Designing a nanobody against a Citrobacter HTH luxR-type domain-containing protein

This site on the HTH luxR-type domain-containing protein from Citrobacter mixes alanines and phenylalanines with polar groups and charges of both signs. A binder has to cover the nonpolar surface while leaving those groups with either partners or access to water.

Target sequence: MSKAIFFGDNYYTWLGMKNILRGTSIFYGIQYYATDLPPSSLPAVQNNDYLIIHPVQADILKYASIIRRLSSRSSLRLFVLTDAETFAVFQAICGMQMHFLDHTLSLDALHRRVTHLISNKNTSRPLDNAISVNEFNVMMMYSRGWSLTSIATIAHKSEKTIGTYKSNIAKKLGYRNTHLKYRLFHYR

Starting nanobody (VHH): QVQLVESGGGLVQPGGSLRLSCVASGFSYERYASIYSGWFRQAPGKEREGLSRIYSGRGGYTSYSDSVKGRFTISRDNAKNTVYLQMNSLKPEDTAVYYCARRVLDLDTERTKDYWGQGTQVTVSS

The two are predicted to dock like this:
């Protein structure tokens, strides 16, 4: 039987999600995880497990790191409770097709949406033109305040190449290059 | 069926002002979730340049390119499905075709799409 895991840092969001899931096959036994857990504490997942995520913009990269790791080993069913902008950015960073749950919808509308998605039984699959592994690693280092010089040294690449990665990331995410750090970092 | 229509372009002297409008139609809330609307321009022989964006999410963030920051202001009127670009202190180098754009999430495919208007000419000369 597929299990369900909810990642979120807001208790009331968790309660809302349980209410949305009431009456579905995944309601019983759904587990809650906060995103401040160390990597060794991440849940074990299997093919066809549900992963329900509520990323906020300040924590997008943390959630994406978790998802990229878990999805590399298992075919998951990814549901993302958020707004459309955050969903688009998160999906592109993770490189996986995901299912959008608009957090502004009524509980009844969200329940109907989730029920429909569960009945489809489709797992997430890789997206075309997604953030590459190299681009993701550069993005993580850049978000932590590393200079382009330091990133270039660690990656064994020129600063020009790292600058190109930064520009490609911004293009794929729909941001201006000058706003990439702000959009990914300052809302912590 | 989805359409963006710009208006308000024309000829203006240096230092003058113009207000561009972009009217949107055909964006069903059942099919599309809006991410942002924006203004771009393209001068002859140059690549298209992004000028400003206004996000649909909470707070309604706006952003501007350095070339127009402080002179141009993006705004919207949701009741009229219209986005505006107020252009002040215009310079000859602002001469270009100005395009309205909207990025949406297509709720059926769960992927983003970009839609563009046809463009409106702005000419700044003595």
């Amino acid at each position: 039987m597929s299990k369900a895991i909810f990642f979120g840092d807001n208790y009331y969001t968790w309660l809302g999600m349980k209410n949305i899931l009431r009456g579905t096959s995944i309601f019983y036994g759904i587990q809650y995880y906060a995103t401040d857990l160390p990597p060794s504490s991440l849940p074990a997942v299997q093919n066809n497990d549900y992963l329900i995520i509520h990323p906020v913009q300040a924590d997008i990269l943390k959630y994406a790191s978790i998802i990229r790791r878990l999805s590399s080993r298992s075919s998951l069913r990814l549901f993302v409770l958020t707004d459309a902008e955050t969903f688009a950015v998160f999906q592109a960073i993770c490189g996986m097709q995901m299912h959008f749950l608009d957090h502004t919808l009524s509980l009844d509308a969200l329940h109907r949406r989730v029920t429909h998605l569960i009945s489809n039984k489709n797992t997430s699959r890789p997206l075309d033109n997604a953030i590459s592994v190299n681009e993701f690693n550069v993005m993580m280092m850049y978000s932590r305040g590393w200079s382009l010089t330091s990133i270039a040294t660690i990656a064994h690449k020129s600063e020009k190449t790292i600058g190109t990665y930064k520009s490609n990331i911004a293009k794929k995410l729909g941001y201006r290059n000058t706003h990439l750090k702000y959009r990914l970092f300052h809302y912590r | 069926q989805v359409q963006l229509v710009e208006s308000g372009g024309g000829l203006v002297q240096p230092g003058g002002s113009l207000r561009l409008s972009c009217v949107a139609s055909g964006f069903s809330y059942e099919r599309y979730a809006s991410i942002y609307s924006g203004w771009f321009r393209q001068a002859p022989g140059k690549e298209r340049e992004g000028l400003s964006r206004i996000y649909s999410g909470r707070g309604g963030y706006t952003s501007y390119s350095d070339s127009v920051k402080g002179r141009f202001t993006i705004s919207r009127d949701n009741a009229k499905n219209t986005v505006y670009l107020q252009m002040n202190s215009l310079k000859p180098e602002d001469t270009a075709v100005y395009y309205c754009a909207r990025r949406v999430l297509d709720l059926d495919t769960e992927r983003t799409k970009d839609y563009w208007g046809q463009g409106t000419q702005v000419t700044v000369s003595s």

All structures and binding outcomes here are computed predictions, not measurements. Numbering is sequential along each chain, not by an antibody scheme, and residues belong to the binder unless marked as the target's.

At the start, L105 and L107 of CDR3 lie against target F100, and E110 pairs with target R113. I35 of CDR1 and Y55 of CDR2 meet the helix carrying target E85. Each mutant is made from the running best and compared with it.

1. I35F in CDR1 is combined with R103Y and T109E in CDR3. I35 rests on target A84 and E85, R103 grazes target L173 and G174, and T109 grazes target Q97. In this model, the mutations appear to leave the binder much worse at binding the target. No reliable pose emerges. Phenylalanine may crowd the target helix, but its effect is not isolated.

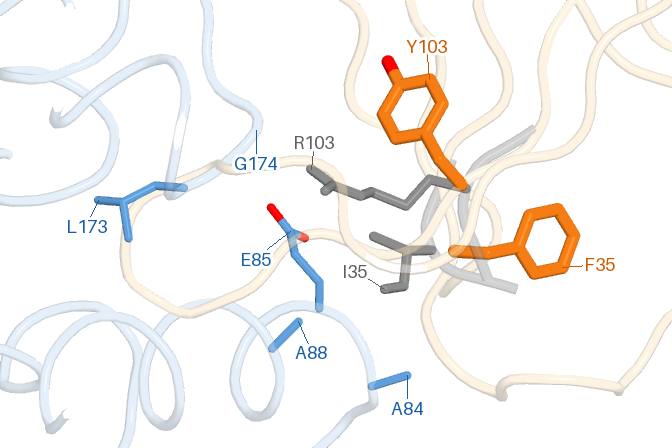
I35F and R103Y overlaid on the earlier pose near target A84, E85, L173 and G174, with old side chains gray, new ones orange and target residues blue. Only one of the repeated predictions is pictured each time, with dashes for its possible hydrogen bonds; the description keeps to bonds found in a majority of the models.

2. S34Y in CDR1 joins R103M and R111E in CDR3. S34 and R103 make only glancing contacts, while R111 lies on target L127, near the like charge of target R125. Predicted affinity falls sharply. The pose shifts: M103 meets target R176, E111 has no stable partner, and R53 in CDR2 loses its hydrogen bond to the backbone of target G174. Reversing the charge at 111 thus yields no salt bridge.

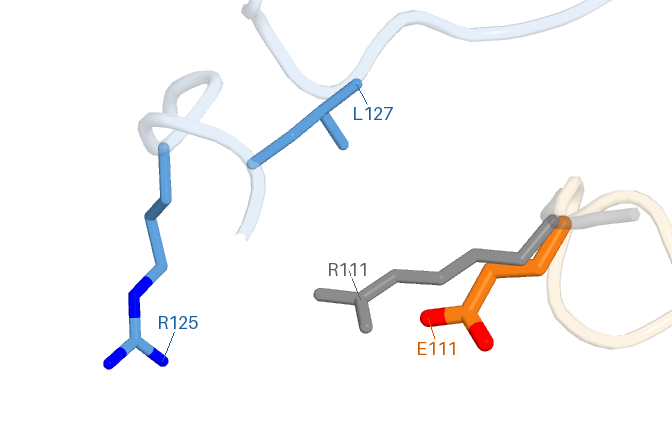
R111E with target R125 and L127.

3. L105V and T109D both alter CDR3. L105 sits against target A84, F87 and F100, and T109 brushes target Q97. Relative to the running best, the pair is predicted to benefit binding, and both are carried forward. V105 keeps the same partners, while D109 has no steady one. L107 gains packing on target R113 and T112 on target A88, though R53 loses its bond to target G174. The shorter valine may let the loop settle closer, but either mutation could be responsible.

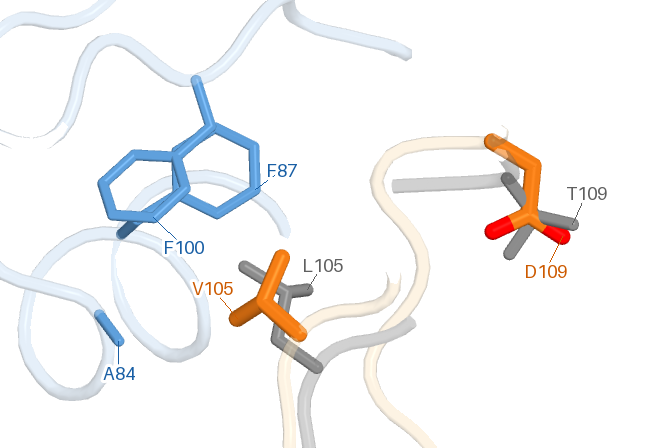
L105V and T109D with target A84, F87 and F100.

4. Y55F in CDR2 accompanies R103K and L107I in CDR3. Y55 lies on target E85 and hydrogen-bonds to target R183, R103 skims target L173 and G174, and L107 contacts target F100 and R113. Per the prediction, the set appears to compromise binding severely. The binder cannot be placed with confidence. Although each change is conservative, losing a hydroxyl or moving a branch point could spoil a close fit.

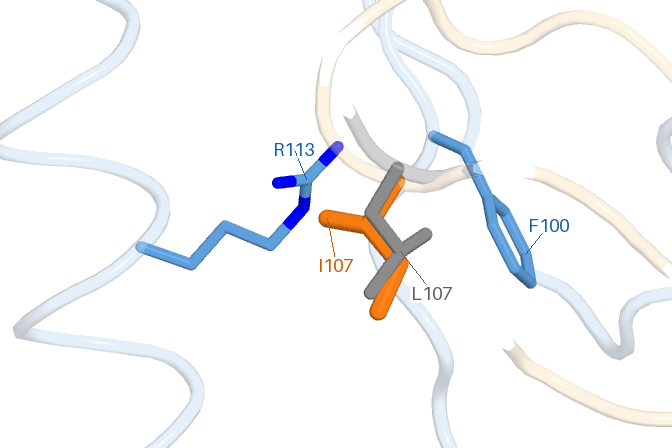
L107I overlaid on the earlier pose, with target F100 and R113.

5. S34M in CDR1 comes with R58Y in CDR2. S34 grazes target A84, and R58 forms a salt bridge with target E85 near target R183. Applied to this binder, the pair is predicted to be highly detrimental to binding. The resulting pose is uncertain. Tyrosine cannot supply the positive charge for that bridge, which may contribute.

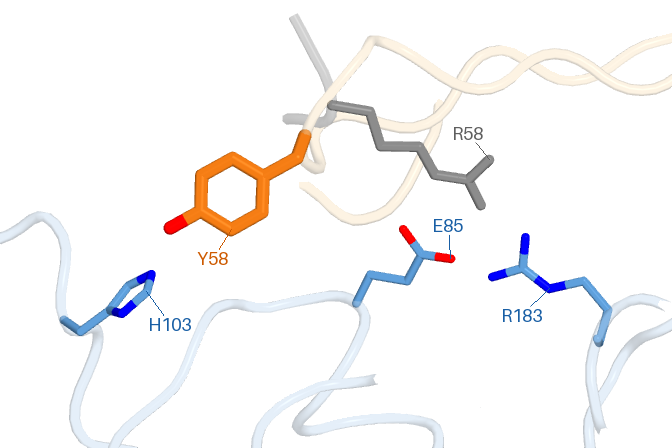
R58Y with target E85, H103 and R183.

6. R58K changes the CDR2 partner of target E85, and L107D replaces the CDR3 leucine lying on target F100 and R113. In this model, the pair appears to leave the binder far worse at binding. There is no dependable pose to inspect. Lysine keeps the charge, so the cost of stripping water from aspartate beside a phenyl ring is a plausible, unproven cause.

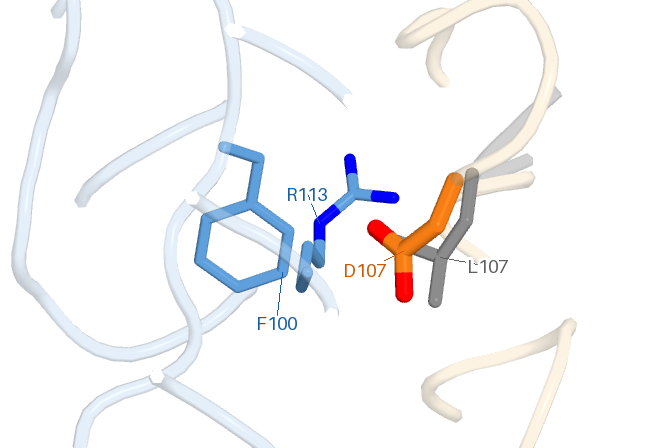
L107D overlaid on the earlier pose, with target F100 and R113.

7. Y55F is paired with R111Y. Y55 contacts target E85 and hydrogen-bonds to target R183, while R111 now only skims target Q91, Q97 and L127. The pair greatly weakens computed affinity. F55 still rests on target E85, and Y111 lies on target L127. The missing hydroxyl bond may matter, as may the loss of arginine's charge and flexibility.

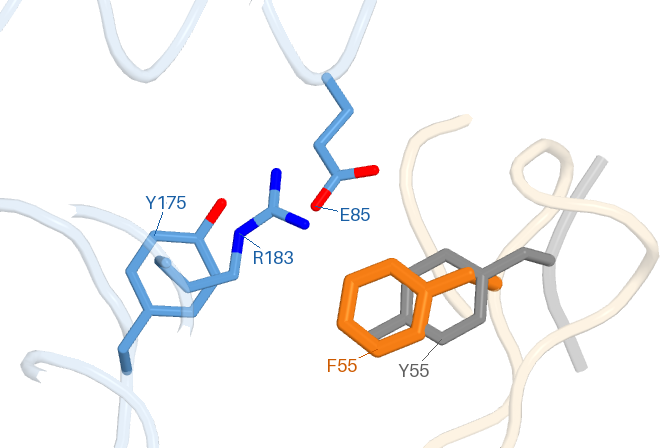
Y55F with target E85, Y175 and R183.

8. E110Q and R111V neutralize neighbors in CDR3. E110 packs against target F87, H99 and F100, hydrogen-bonds to target Q91 and H99, and pairs with target R113; R111 touches only lightly. Relative to the running best, the change is expected to be very detrimental to binding. Q110 stays in the site without the salt bridge or the bond to target H99, V111 has no stable contact, and V105 leaves target A84. New backbone bonds from L107 to target R113 and D109 to target Q97 apparently fail to compensate.

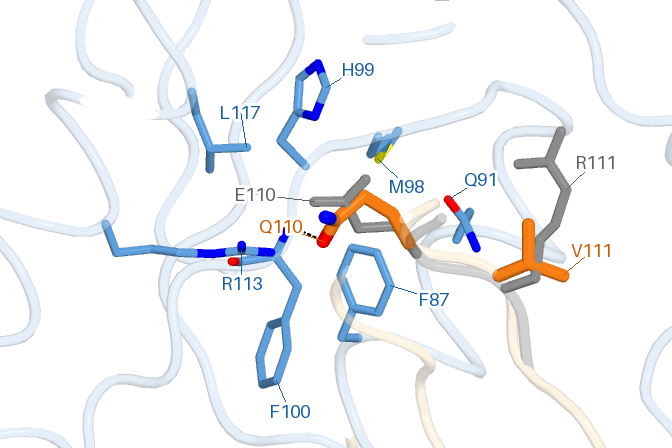
E110Q and R111V with target F87, Q91, H99, F100 and R113.

9. R103P, R111F and T112A all fall in CDR3. Both arginines just brush the target, and T112 rests on target A88. Per the prediction, the mutations appear to compromise binding badly. No trustworthy pose results. Proline may distort the loop backbone, and alanine offers less surface for packing.

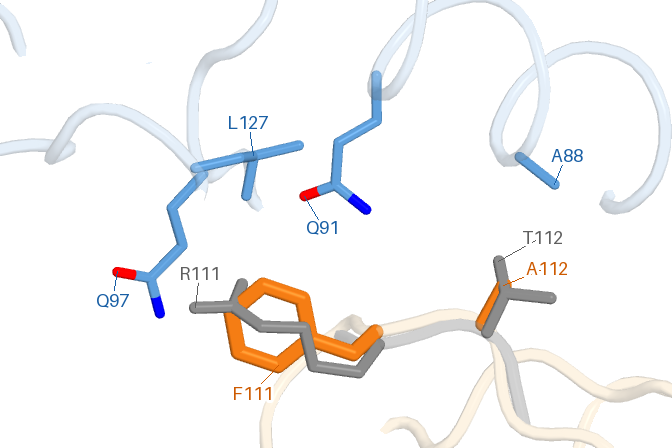
R111F and T112A with target A88, Q91, Q97 and L127.

10. Y36W in CDR1, Y61R in CDR2 and D114T in CDR3 replace residues that lack stable target contacts. Applied to this binder, they are predicted to benefit binding, and all enter the running best. R61 takes over from R58 both the salt bridge to target E85 and the proximity to target R183. R111 settles on target L127, while E110 loses its packing on target F87. Position 61 may present the charge more favorably, though the other mutations could help by shaping the loops.

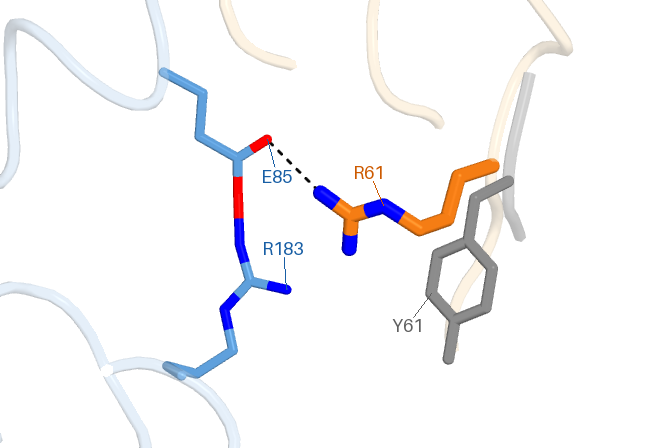
Y61R with target E85 and R183.

11. V105W, D109A and E110Q alter CDR3. V105 lies against target A84, F87 and F100, D109 now makes a backbone hydrogen bond to target Q97, and E110 bonds to target Q91, H99, F100 and R113. In this model, the set appears to leave the binder much worse at binding. Its placement is unresolved. Tryptophan may overfill the nonpolar patch, and glutamine again removes the charge facing target R113.

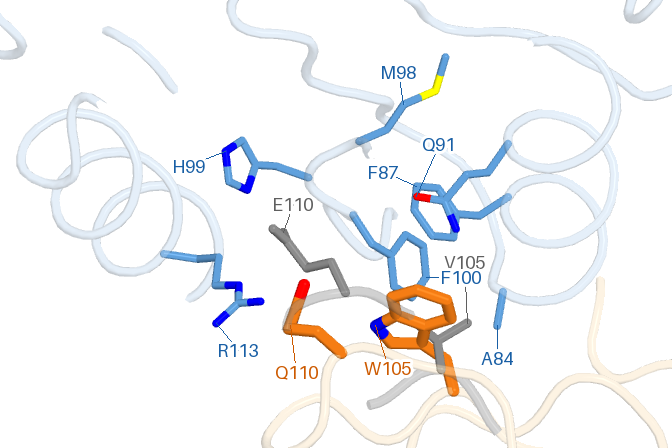
E110Q and V105W with target A84, F87, H99, F100 and R113.

12. S34R, R53Y and L107F span the three CDRs. S34 grazes target A84, R53 grazes target G174, and L107 lies on target F100 and R113. The combination strongly weakens predicted affinity. R34 and Y53 remain marginal contacts, F107 additionally reaches target D102, and R111 comes off target L127. These modest changes do not explain so large a loss.

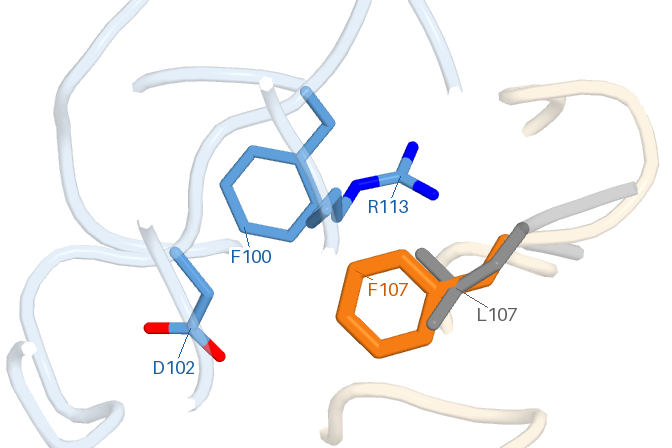
L107F with target F100, D102 and R113.

13. V105L and D109T restore starting residues, while E110D shortens the acid paired with target R113. V105 contacts target A84, F87 and F100, and the D109 backbone bonds to target Q97. Relative to the running best, the set is predicted to be strongly detrimental to binding. D110 keeps the salt bridge and hydrogen bonds, but L105 misses target A84, T109 only brushes target Q97, and L107 loses its packing on target R113. The loop's fit therefore seems to matter alongside its charge.

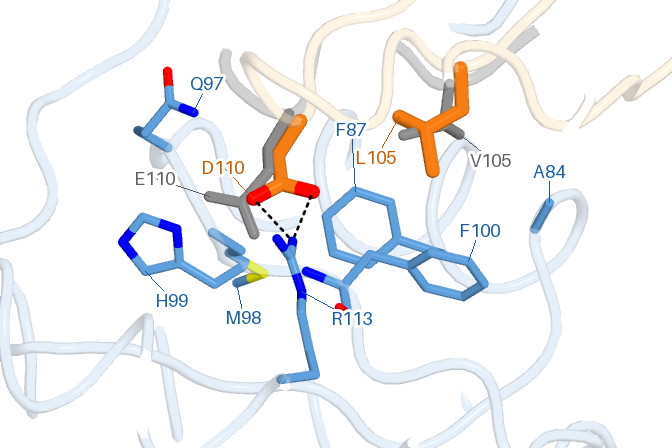
E110D and V105L with target A84, F87, H99, F100 and R113.

14. S28T, Y29S and R31K change CDR1 residues that have no lasting contact with the target. Per the prediction, they appear to boost binding, and all are kept. The new residues make no lasting contact either. R53 replaces R61 as the positive charge near target R183, and L107 stops packing against target R113. The contacts do not explain the gain; an indirect effect on CDR1 shape is possible.

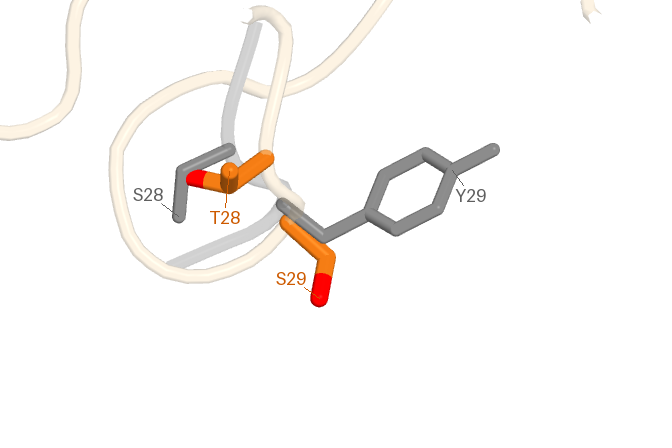
S28T and Y29S, with no target residue close enough to draw.

15. E110R, R111H and T112K alter consecutive CDR3 positions. E110 pairs with target R113 amid its hydrogen bonds, R111 rests on target L127, and T112 on target A88. Applied to this binder, the set is predicted to be very harmful to binding. No convincing pose is found. Arginine at 110 would face another arginine, so repulsion is a likely contributor.

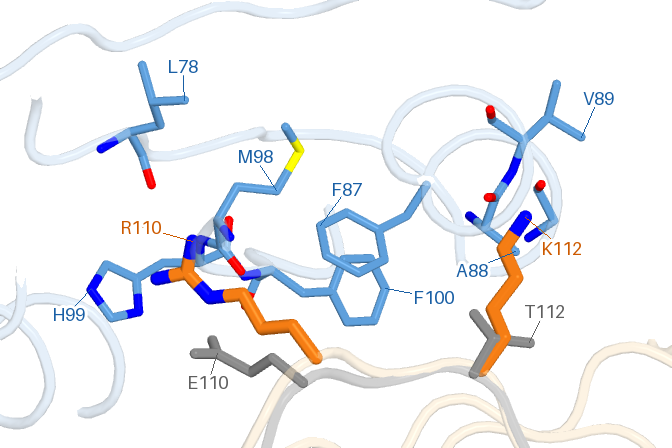
E110R and T112K overlaid on the earlier pose, with target F87, A88, H99 and F100.

16. A33L and I35W in CDR1 accompany R111N in CDR3. A33 sits against target F100, I35 against target A84 and E85, and R111 against target L127. In this model, the mutations appear to leave the binder far worse at binding. The pose is too uncertain to assign contacts. Larger CDR1 side chains may not fit, consistent with the earlier mutant containing I35F.

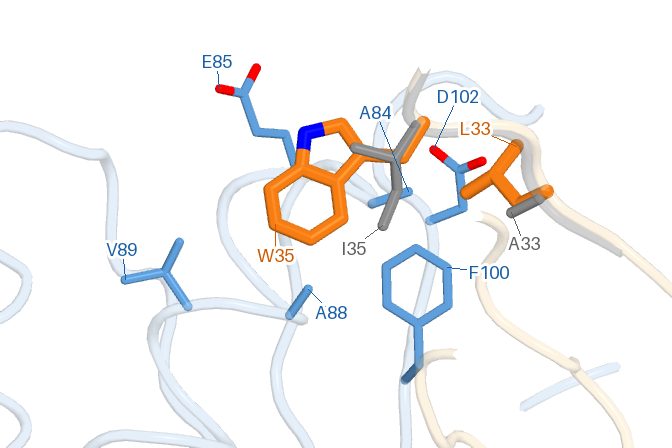
I35W and A33L overlaid on the earlier pose, with target A84, E85, A88 and F100.

17. I35V, Y55G and V105I make one change in each CDR. I35 contacts target A84 and E85, Y55 contacts target E85, and V105 contacts target A84, F87 and F100. The set weakens modelled affinity. In a shifted pose, V35 adds target A88, I105 keeps the same partners, and R53 meets target Y175. G55 hardly reaches target E85, and R61 loses its salt bridge, suggesting that the tyrosine ring helps position CDR2.

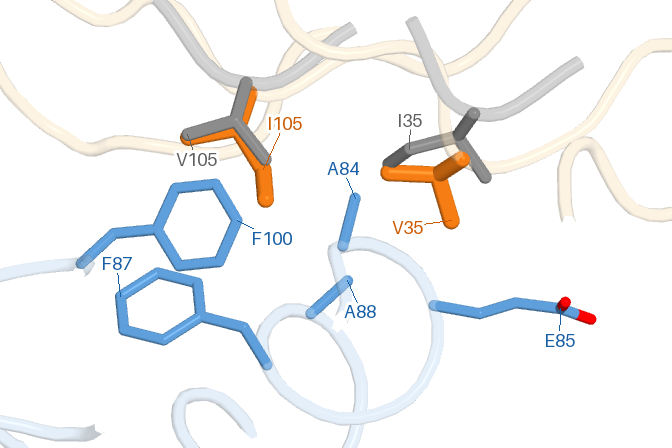
V105I and I35V with target A84, E85, F87, A88 and F100.

18. R61L in CDR2 joins L107F and R111N in CDR3. R61 pairs with target E85, L107 lies on target F100 with a backbone bond to target R113, and R111 rests on target L127. Relative to the running best, the set is expected to be highly detrimental to binding. F107 adds packing on target D102 and R113, and R53 regains its bond to target G174, but L61 and N111 only skim the surface. Losing the salt bridge and the arginine packing may outweigh those additions.

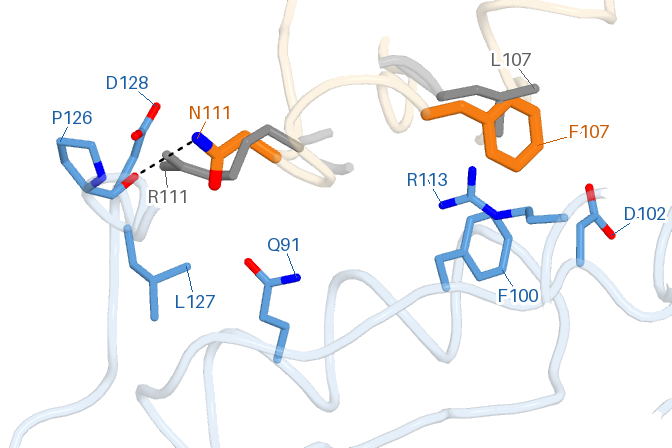
L107F and R111N with target Q91, F100, D102, R113 and L127.

The best design overall is mutant 14, which carries S28T, Y29S, R31K, Y36W, Y61R, L105V, T109D and D114T. It is predicted to bind far better than the starting nanobody, and its interface is modelled with confidence.

Final sequence: QVQLVESGGGLVQPGGSLRLSCVASGFTSEKYASIWSGWFRQAPGKEREGLSRIYSGRGGRTSYSDSVKGRFTISRDNAKNTVYLQMNSLKPEDTAVYYCARRVVDLDDERTKTYWGQGTQVTVSS

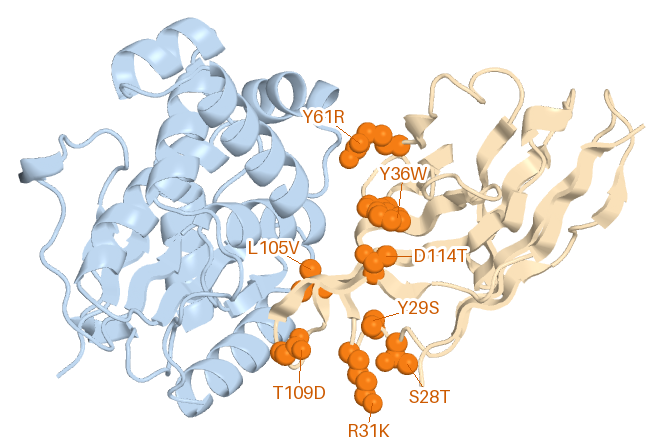
The whole final complex, with the target pale blue, the binder pale orange and side chains that differ from the start as orange spheres.

Every mutant combines mutations, so preferences at single positions are inferences. In CDR3, the predictions favor a compact valine at 105 against target A84, F87 and F100, and leucine at 107 on target F100. They favor glutamate at 110, which pairs with target R113 and hydrogen-bonds to the strand carrying target H99 and F100. Support comes from the D109 backbone at target Q97, R111 on target L127 and T112 on target A88. In the other loops, they favor a small residue at 33, isoleucine at 35, tyrosine at 55 and an arginine, here at 61, within reach of target E85. Loop positions outside the interface also appear to matter.

The predictions disfavor combinations that put bulky aromatics at 35, 105 or 107, neutralize or reverse the charge at 110, replace Y55, or leave target E85 without a positive partner. Light contact does not make a position free to change, since every mutant replacing R103 or R111 is predicted to bind much worse. Overall, they favor modestly sized nonpolar side chains on the hydrophobic patch, flanked by charges that complement target E85 and R113.